# Redesigning a minibinder against a Brevibacillus Rieske protein

The target is a Rieske domain-containing protein from Brevibacillus, possibly a single domain of it.

Target sequence: MEGQFRMEHLVCERSRLVERKPVFVNVEGMDVGVVLIKDQVHAVENSCPHAEGPVCLGDVSNRVRMKLDENKLNRGEYASPDEVNIVCPWHGLEFDIASGVCTADSRFKLHKLAAIERDGKIYISL

Starting minibinder sequence: SIYYYIEQFKKLFSSDNAEIRNYAFKYIPEVAKMFGLSEKELLKKLKEAWKDDIPAFMKNFLANQ

Here is the predicted structure of the unmutated complex.
Amino acid sequence: MEGQFRMEHLVCERSRLVERKPVFVNVEGMDVGVVLIKDQVHAVENSCPHAEGPVCLGDVSNRVRMKLDENKLNRGEYASPDEVNIVCPWHGLEFDIASGVCTADSRFKLHKLAAIERDGKIYISL
Amino acid sequence: SIYYYIEQFKKLFSSDNAEIRNYAFKYIPEVAKMFGLSEKELLKKLKEAWKDDIPAFMKNFLANQ
């Protein structure tokens, strides 16, 4: 029989979340940033995998990509409307919030936690 | 360099998000230790880096030290 007991930790009412403005909670000794991005809740351990910097204090911005022509020549840049990065303030590493992966170096990945929305509240599951 | 971290603290303490401002204080001891400074010495360098642009939140904090 599948177990029904998970450690769910209440964060806050969903209505308290403001787009791209994190709130913080301690979950079993882990500092976690919780942020609403495009109507989706993300939970991330506030520790950059590079040097343990406070990644969740960083800027949230749309990913900048190169425009390439048919010959793979750079024709400028654009801000991707669907891809959102968070930038660690210590060393400036940029992470895709959906995957947690550093855009410049895939060896670095954020520790993302499951966020659960239920009855107007946000929970984190470890 | 320490000046990079001072610029990052200026940014963090100027955030319009109180959660970020308050949480940034937790990293003052760590960065001070990183550069062999006391927390007071680091806060002094931060105050000097702002000059006349010190945020009201930080003015109140420093006045109560």

All structures and outcomes here are computed predictions, not laboratory measurements.

1. Do Q8R and Y27Q improve the fit to the target? No, predicted binding becomes far worse, and the starting design remains the running best. In the binder's first helix, Gln8 rests against target Pro89. In its second, Tyr27 hydrogen-bonds to target Asn46 and lies against Pro54, Leu57 and Trp90. The variant cannot be placed reliably. Losing that broad aromatic contact is a plausible cause, but the replacements are not tested separately here.

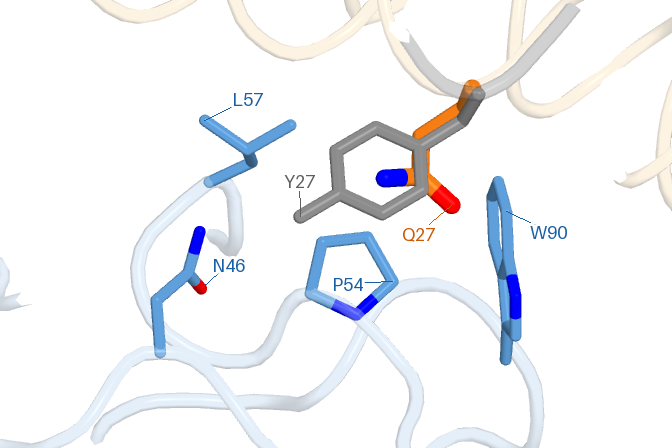
Y27Q overlaid on the earlier pose near target Asn46, Pro54, Leu57 and Trp90, with the old side chain gray, the new one orange and target residues blue. Only one of the repeated predictions is pictured each time, with dashes for its possible hydrogen bonds; the text follows the consensus of the predictions, so the two can differ.

2. Is the Y5P and F9Y variant an improvement in binding? Yes, a predicted improvement, and both replacements carry forward. In the binder's first helix, Pro5 keeps the contact with target Trp90. Binder Tyr9 also stays against Trp90, adds a hydrogen bond that phenylalanine's side chain cannot make, and reaches target Pro89. Binder Tyr4 trades a backbone hydrogen bond for wider packing on this target loop, while binder Tyr27 lets go of target Asn46 and Leu57. Either replacement could drive the gain.

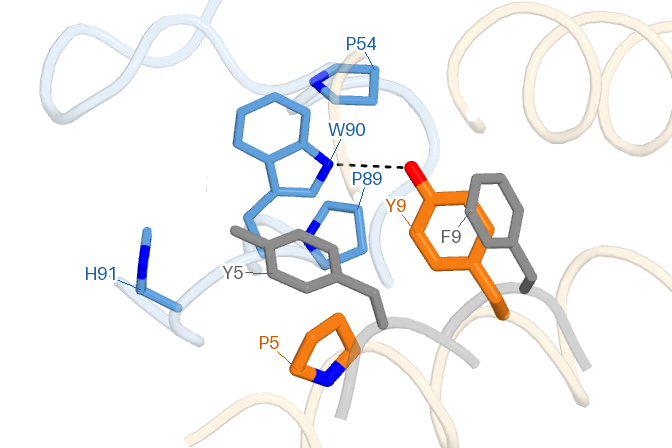
F9Y and Y5P beside target Pro54, Pro89, Trp90 and His91.

3. Do I20M and F35Y leave binding better or worse than in the running best? Far worse, by prediction, so neither is kept. Both sit in the binder's second helix, where Ile20 nestles against target Pro22 and Leu57, and Phe35 only grazes target His91. No dependable arrangement emerges for the variant, so its contacts cannot explain the drop.

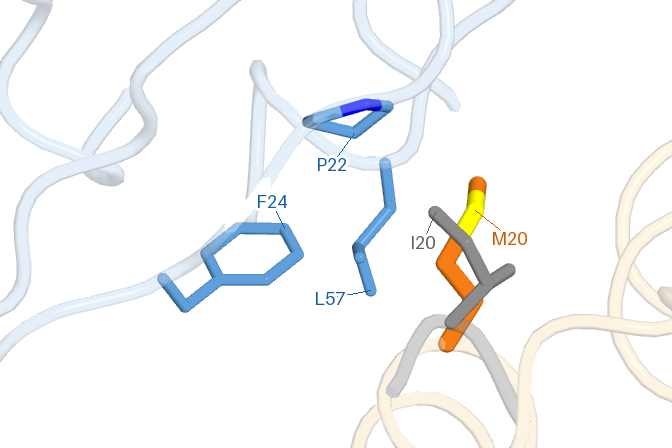
I20M beside target Pro22, Phe24 and Leu57.

4. What do Y4I and Q8Y do to the strength of the complex? They are predicted to weaken it greatly and are dropped. Binder Tyr4 spreads across the target loop from Pro89 to Gly92, and binder Gln8 also meets Pro89. The variant's position is uncertain. Isoleucine may cover the loop less well than a flat ring, or the new tyrosine may crowd it.

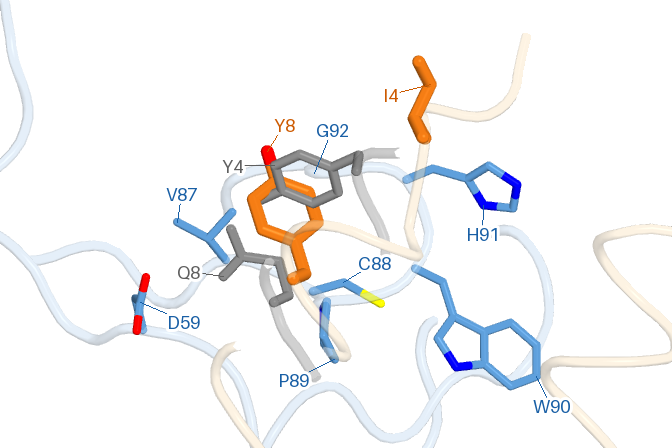
Y4I and Q8Y overlaid on the earlier pose near target Asp59 and Val87 through Gly92.

5. Does V31L improve complementarity at the interface? Yes, predicted binding improves, giving a new running best. This position in the binder's second helix touches target Trp90 both before and after. Since the partner is unchanged, the reason has to be inferred: leucine reaches farther than valine and may fit the indole ring more snugly. It also tends to suit helices better.

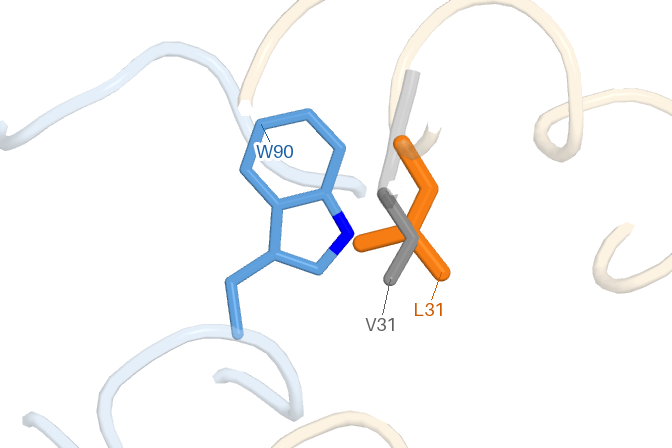
V31L beside target Trp90.

6. Does the K11N variant represent an improvement? No, it is a large predicted regression, and lysine stays. Lys11, in the binder's first helix, forms a salt bridge with target Asp59, whereas the shorter, neutral asparagine finds no lasting partner. Binder Tyr4 and Pro5 also lose their packing against target Trp90, and Tyr4 leaves target His91. The charge pair may therefore help seat the whole helix.

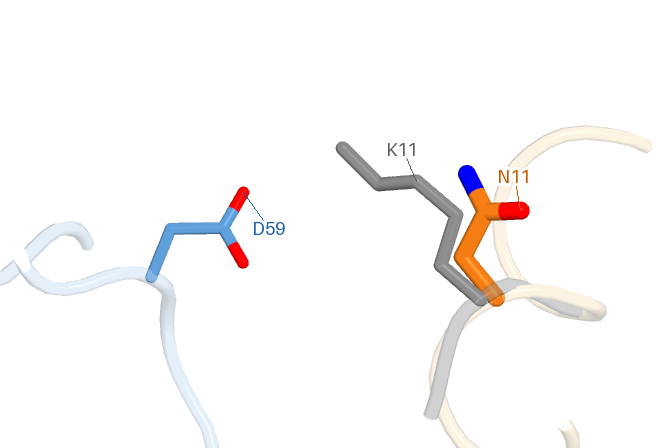
K11N beside target Asp59.

7. Is binding better or worse with Y23K and E30R? Better, as modelled, and both second-helix replacements join the running best. Binder Lys23 preserves tyrosine's packing against target Phe24 and Leu57 and adds a salt bridge to target Asp31. A hydrocarbon stem with a charged tip seems well matched to this mixed patch. Binder Arg30 leans on target Trp90, as glutamate does, and could contribute a cation–π attraction. The pair gains even though binder Lys26 loses its own bridge to Asp31.

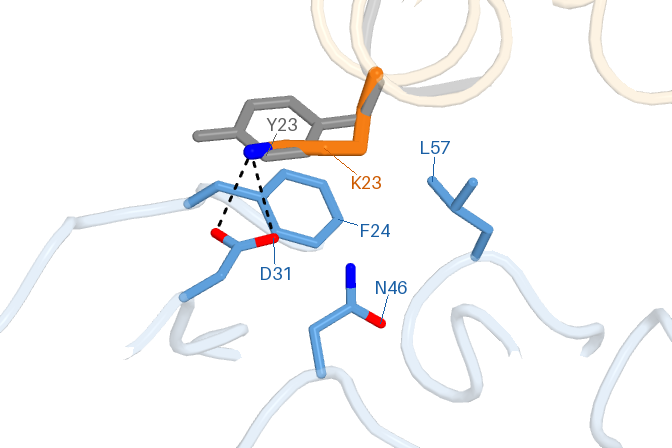
Y23K beside target Phe24, Asp31, Asn46 and Leu57.

8. What does P5L do to the strength of the complex? It sharply weakens the modelled complex, so proline stays. Leucine still touches target Trp90, but contacts slip elsewhere: binder Tyr4 leaves target Pro89, binder Ile20 leaves target Leu57, and binder Glu19 loses its hydrogen bond to the backbone of target Phe24. Proline's compact, rigid ring may set the angle at which the binder sits.

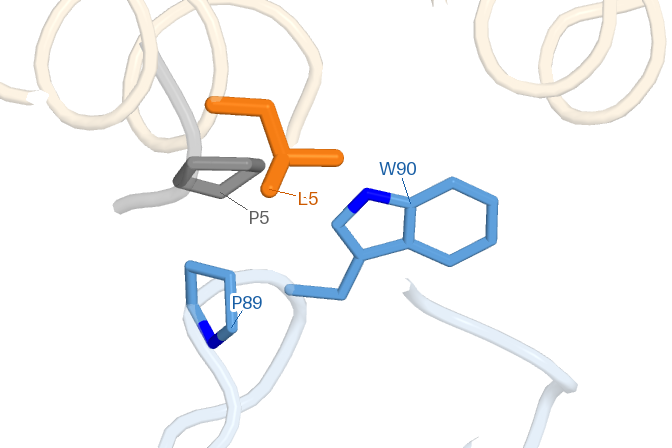
P5L beside target Pro89 and Trp90.

9. Does Q8R alone improve the fit? No, predicted binding is essentially unchanged, and the running best stands. Binder Arg8 retains glutamine's contact with target Pro89 and adds a salt bridge to target Asp59. The bridge may be worth little because binder Lys11 already pairs with that carboxylate. This points toward Y27Q as the trouble in trial 1, although the surrounding design now differs.

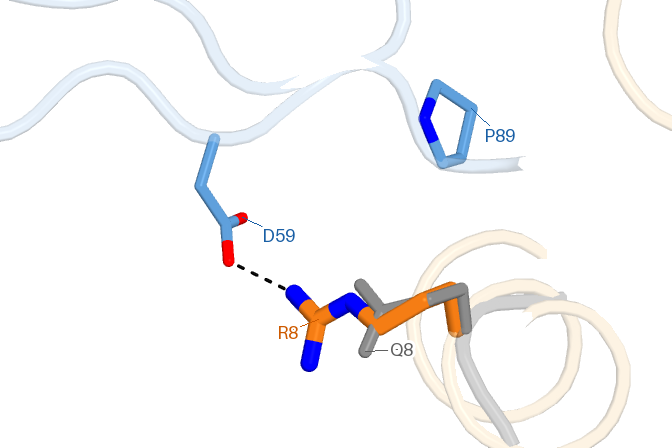
Q8R beside target Asp59 and Pro89.

10. Is I20M on its own an improvement? No, computed binding is neither better nor worse, and isoleucine stays. Both side chains rest against target Pro22 and Leu57, so this spot seems to accept either hydrophobic shape. That casts suspicion on F35Y in trial 3, though that trial starts from an earlier design.

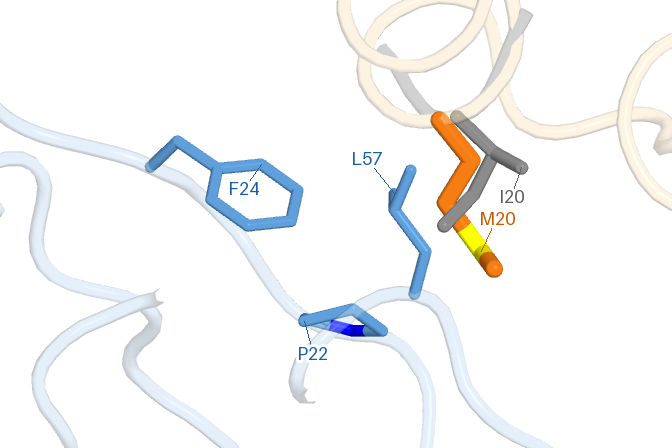
I20M with target Pro22, Phe24 and Leu57.

11. Do P5F, Y9F and R30W leave binding better or worse? Far worse in the prediction, and none is kept. Binder Pro5, Tyr9 and Arg30 all contact target Trp90, with Tyr9 also hydrogen-bonding to it. The variant has no trustworthy placement. Added bulk, the missing hydroxyl or the lost charge could each be responsible.

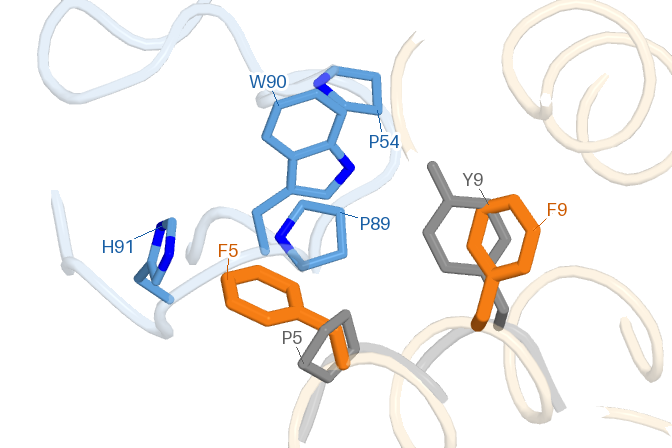
Y9F and P5F overlaid on the earlier pose near target Pro54, Pro89, Trp90 and His91.

12. How do K23I, A24M and L31Y affect the strength of the complex? They are expected to weaken it severely and are discarded. In the binder's second helix, Lys23 bridges to target Asp31, Ala24 brushes target Leu57, and Leu31 sits against target Trp90. The new contacts cannot be read with confidence, but isoleucine cannot form a salt bridge, and the larger methionine and tyrosine may not fit.

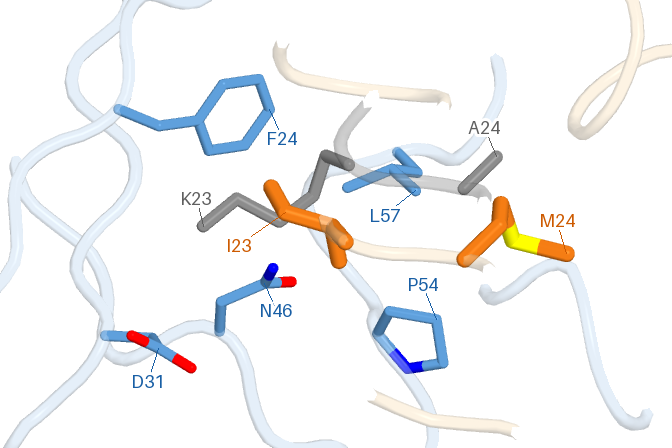
K23I and A24M near target Phe24, Asp31 and Leu57.

13. Do E19F and R30V improve complementarity? No, predicted binding falls steeply, leaving the running best unchanged. Binder Glu19 touches target Val23 and hydrogen-bonds to the backbone of target Phe24, while binder Arg30 lies against target Trp90. Where the variant sits is unclear. Phenylalanine's side chain cannot make that hydrogen bond, and valine may be too short to reach the indole.

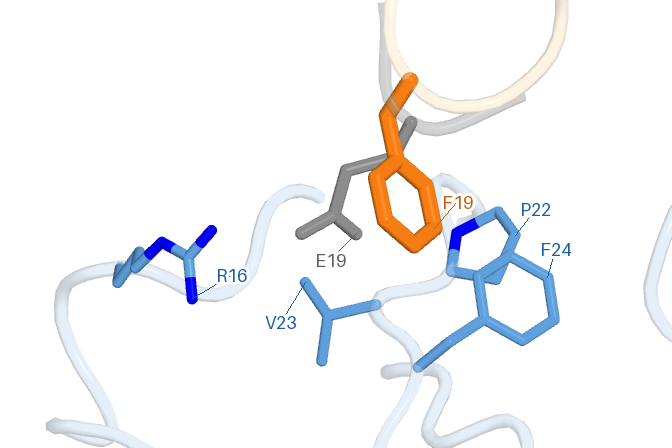
E19F overlaid on the earlier pose near target Arg16, Pro22, Val23 and Phe24.

14. Is the Y9K and Y27I variant an improvement? No, it is a major predicted regression, so both tyrosines stay. Binder Tyr9 packs and hydrogen-bonds with target Trp90. Binder Tyr27 covers target Pro54 and hydrogen-bonds to target Asp31 and the Asn46 backbone. The variant finds no convincing position, perhaps because neither new side chain combines a flat ring with a polar tip.

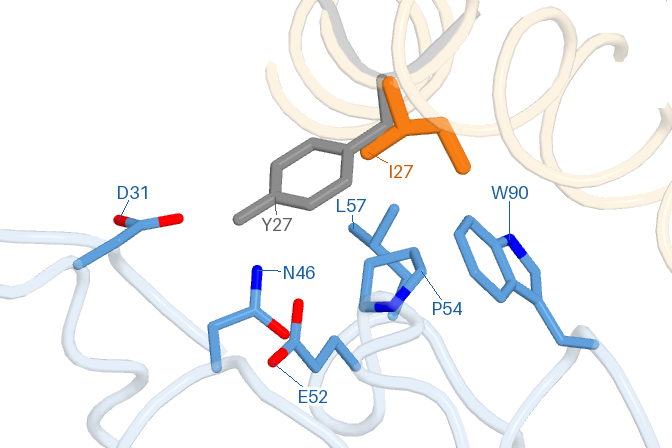
Y27I overlaid on the earlier pose near target Asp31, Asn46, Pro54 and Trp90.

15. Is binding better or worse with Q8R, N17D and M34H? It is predicted to be better, and all three carry forward. Binder Arg8 again bridges to target Asp59. In the binder's loop, Asn17 only skims target Pro22, whereas Asp17 forms a salt bridge with target Lys21. In its second helix, His34 keeps methionine's contacts with target Trp90 and His91 and adds a hydrogen bond to His91. Since Q8R alone is neutral, the gain probably involves N17D, M34H or both.

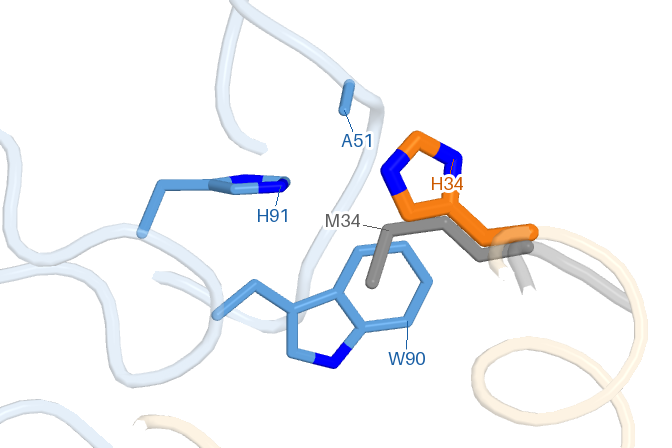
M34H beside target Ala51, Trp90 and His91.

16. What do P5S and L31V do to the strength of the complex? They greatly weaken it in the prediction, and neither is adopted. Binder Ser5 exchanges proline's packing against target Trp90 for a hydrogen bond to its backbone. Binder Val31 still touches Trp90 but undoes the favorable replacement from trial 5. Looser packing around the indole is a reasonable explanation, though each replacement's share is unknown.

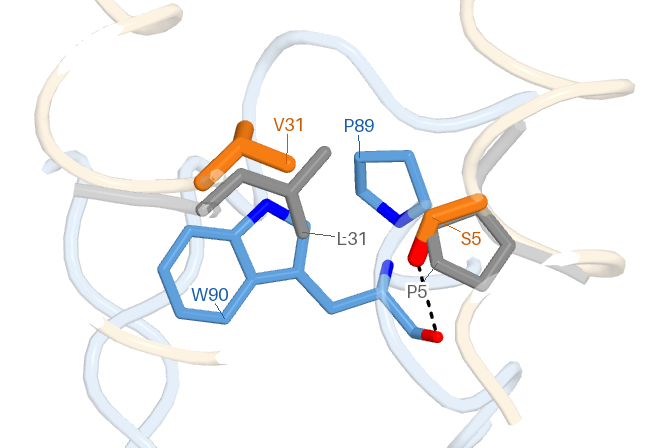
P5S and L31V beside target Pro89 and Trp90.

17. Do E19A and H34F improve the fit? No, modelled binding worsens, and the running best holds. Binder Ala19 gives up glutamate's packing and backbone hydrogen bond with target Phe24. Binder Phe34 stays against target Trp90 and His91 and reaches Ala51, but loses the hydrogen bond to His91. The added packing apparently fails to offset what is lost.

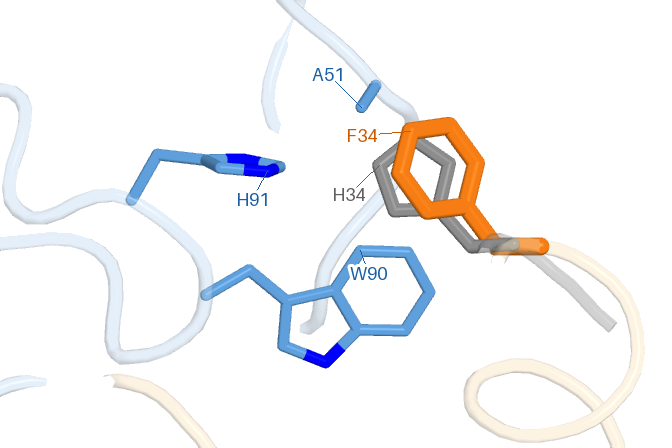
H34F beside target Ala51, Trp90 and His91.

18. Does Y9M represent an improvement in binding? No, it is a large computed regression, and tyrosine stays. Binder Tyr9 both presses against target Trp90 and hydrogen-bonds to it, while methionine makes no persistent contact with the target. As a lone replacement, it suggests that a flexible hydrophobic chain cannot stand in for the ring and its hydroxyl.

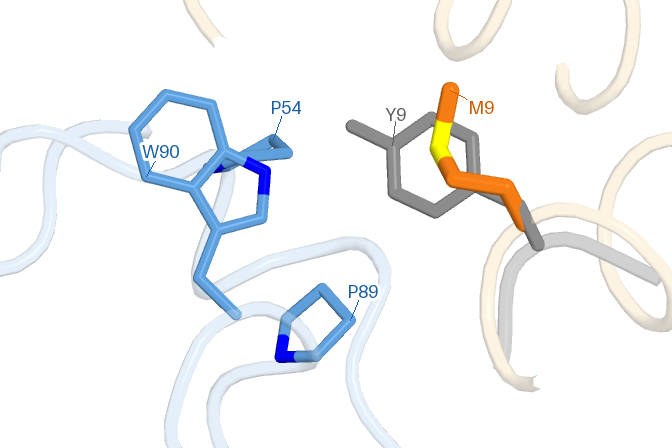
Y9M beside target Pro54, Pro89 and Trp90.

The overall best design comes from trial 15 and is predicted to bind far better than the start, with a confidently modelled interface. It carries Y5P, Q8R, F9Y, N17D, Y23K, E30R, V31L and M34H.

Final sequence: SIYYPIERYKKLFSSDDAEIRNKAFKYIPRLAKHFGLSEKELLKKLKEAWKDDIPAFMKNFLANQ

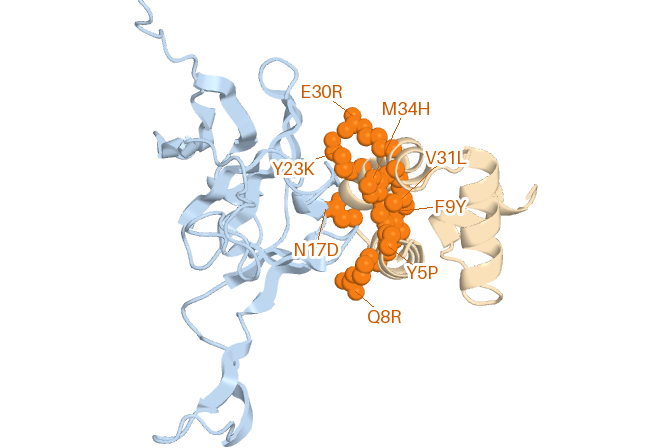
The whole final complex, with the target pale blue, the binder pale orange and side chains that differ from the start as orange spheres.

The predictions favor a binder that closely surrounds target Trp90 and its loop. Single replacements give the clearest support for the binder's compact Pro5, hydrogen-bonding aromatic Tyr9 and aliphatic Leu31. The broad ring of binder Tyr4, the long chain of Arg30 and the polar ring of His34 complete the cluster, although these are only tested in combinations.

Around that core, the predictions favor matched charges and hydrogen bonds. Binder Lys11 opposite target Asp59 has the firmest evidence, while adding Arg8 alone changes little. Grouped replacements support binder Lys23 opposite target Asp31, binder Asp17 opposite target Lys21, binder Glu19 at the backbone of target Phe24, and binder Tyr27 over target Pro54. Binder position 20 accepts isoleucine or methionine.

The predictions argue against removing the charge at binder position 11, replacing the tyrosines at 4, 9 and 27, swapping hydrogen-bonding groups for purely hydrophobic ones, or crowding target Trp90 with more large rings.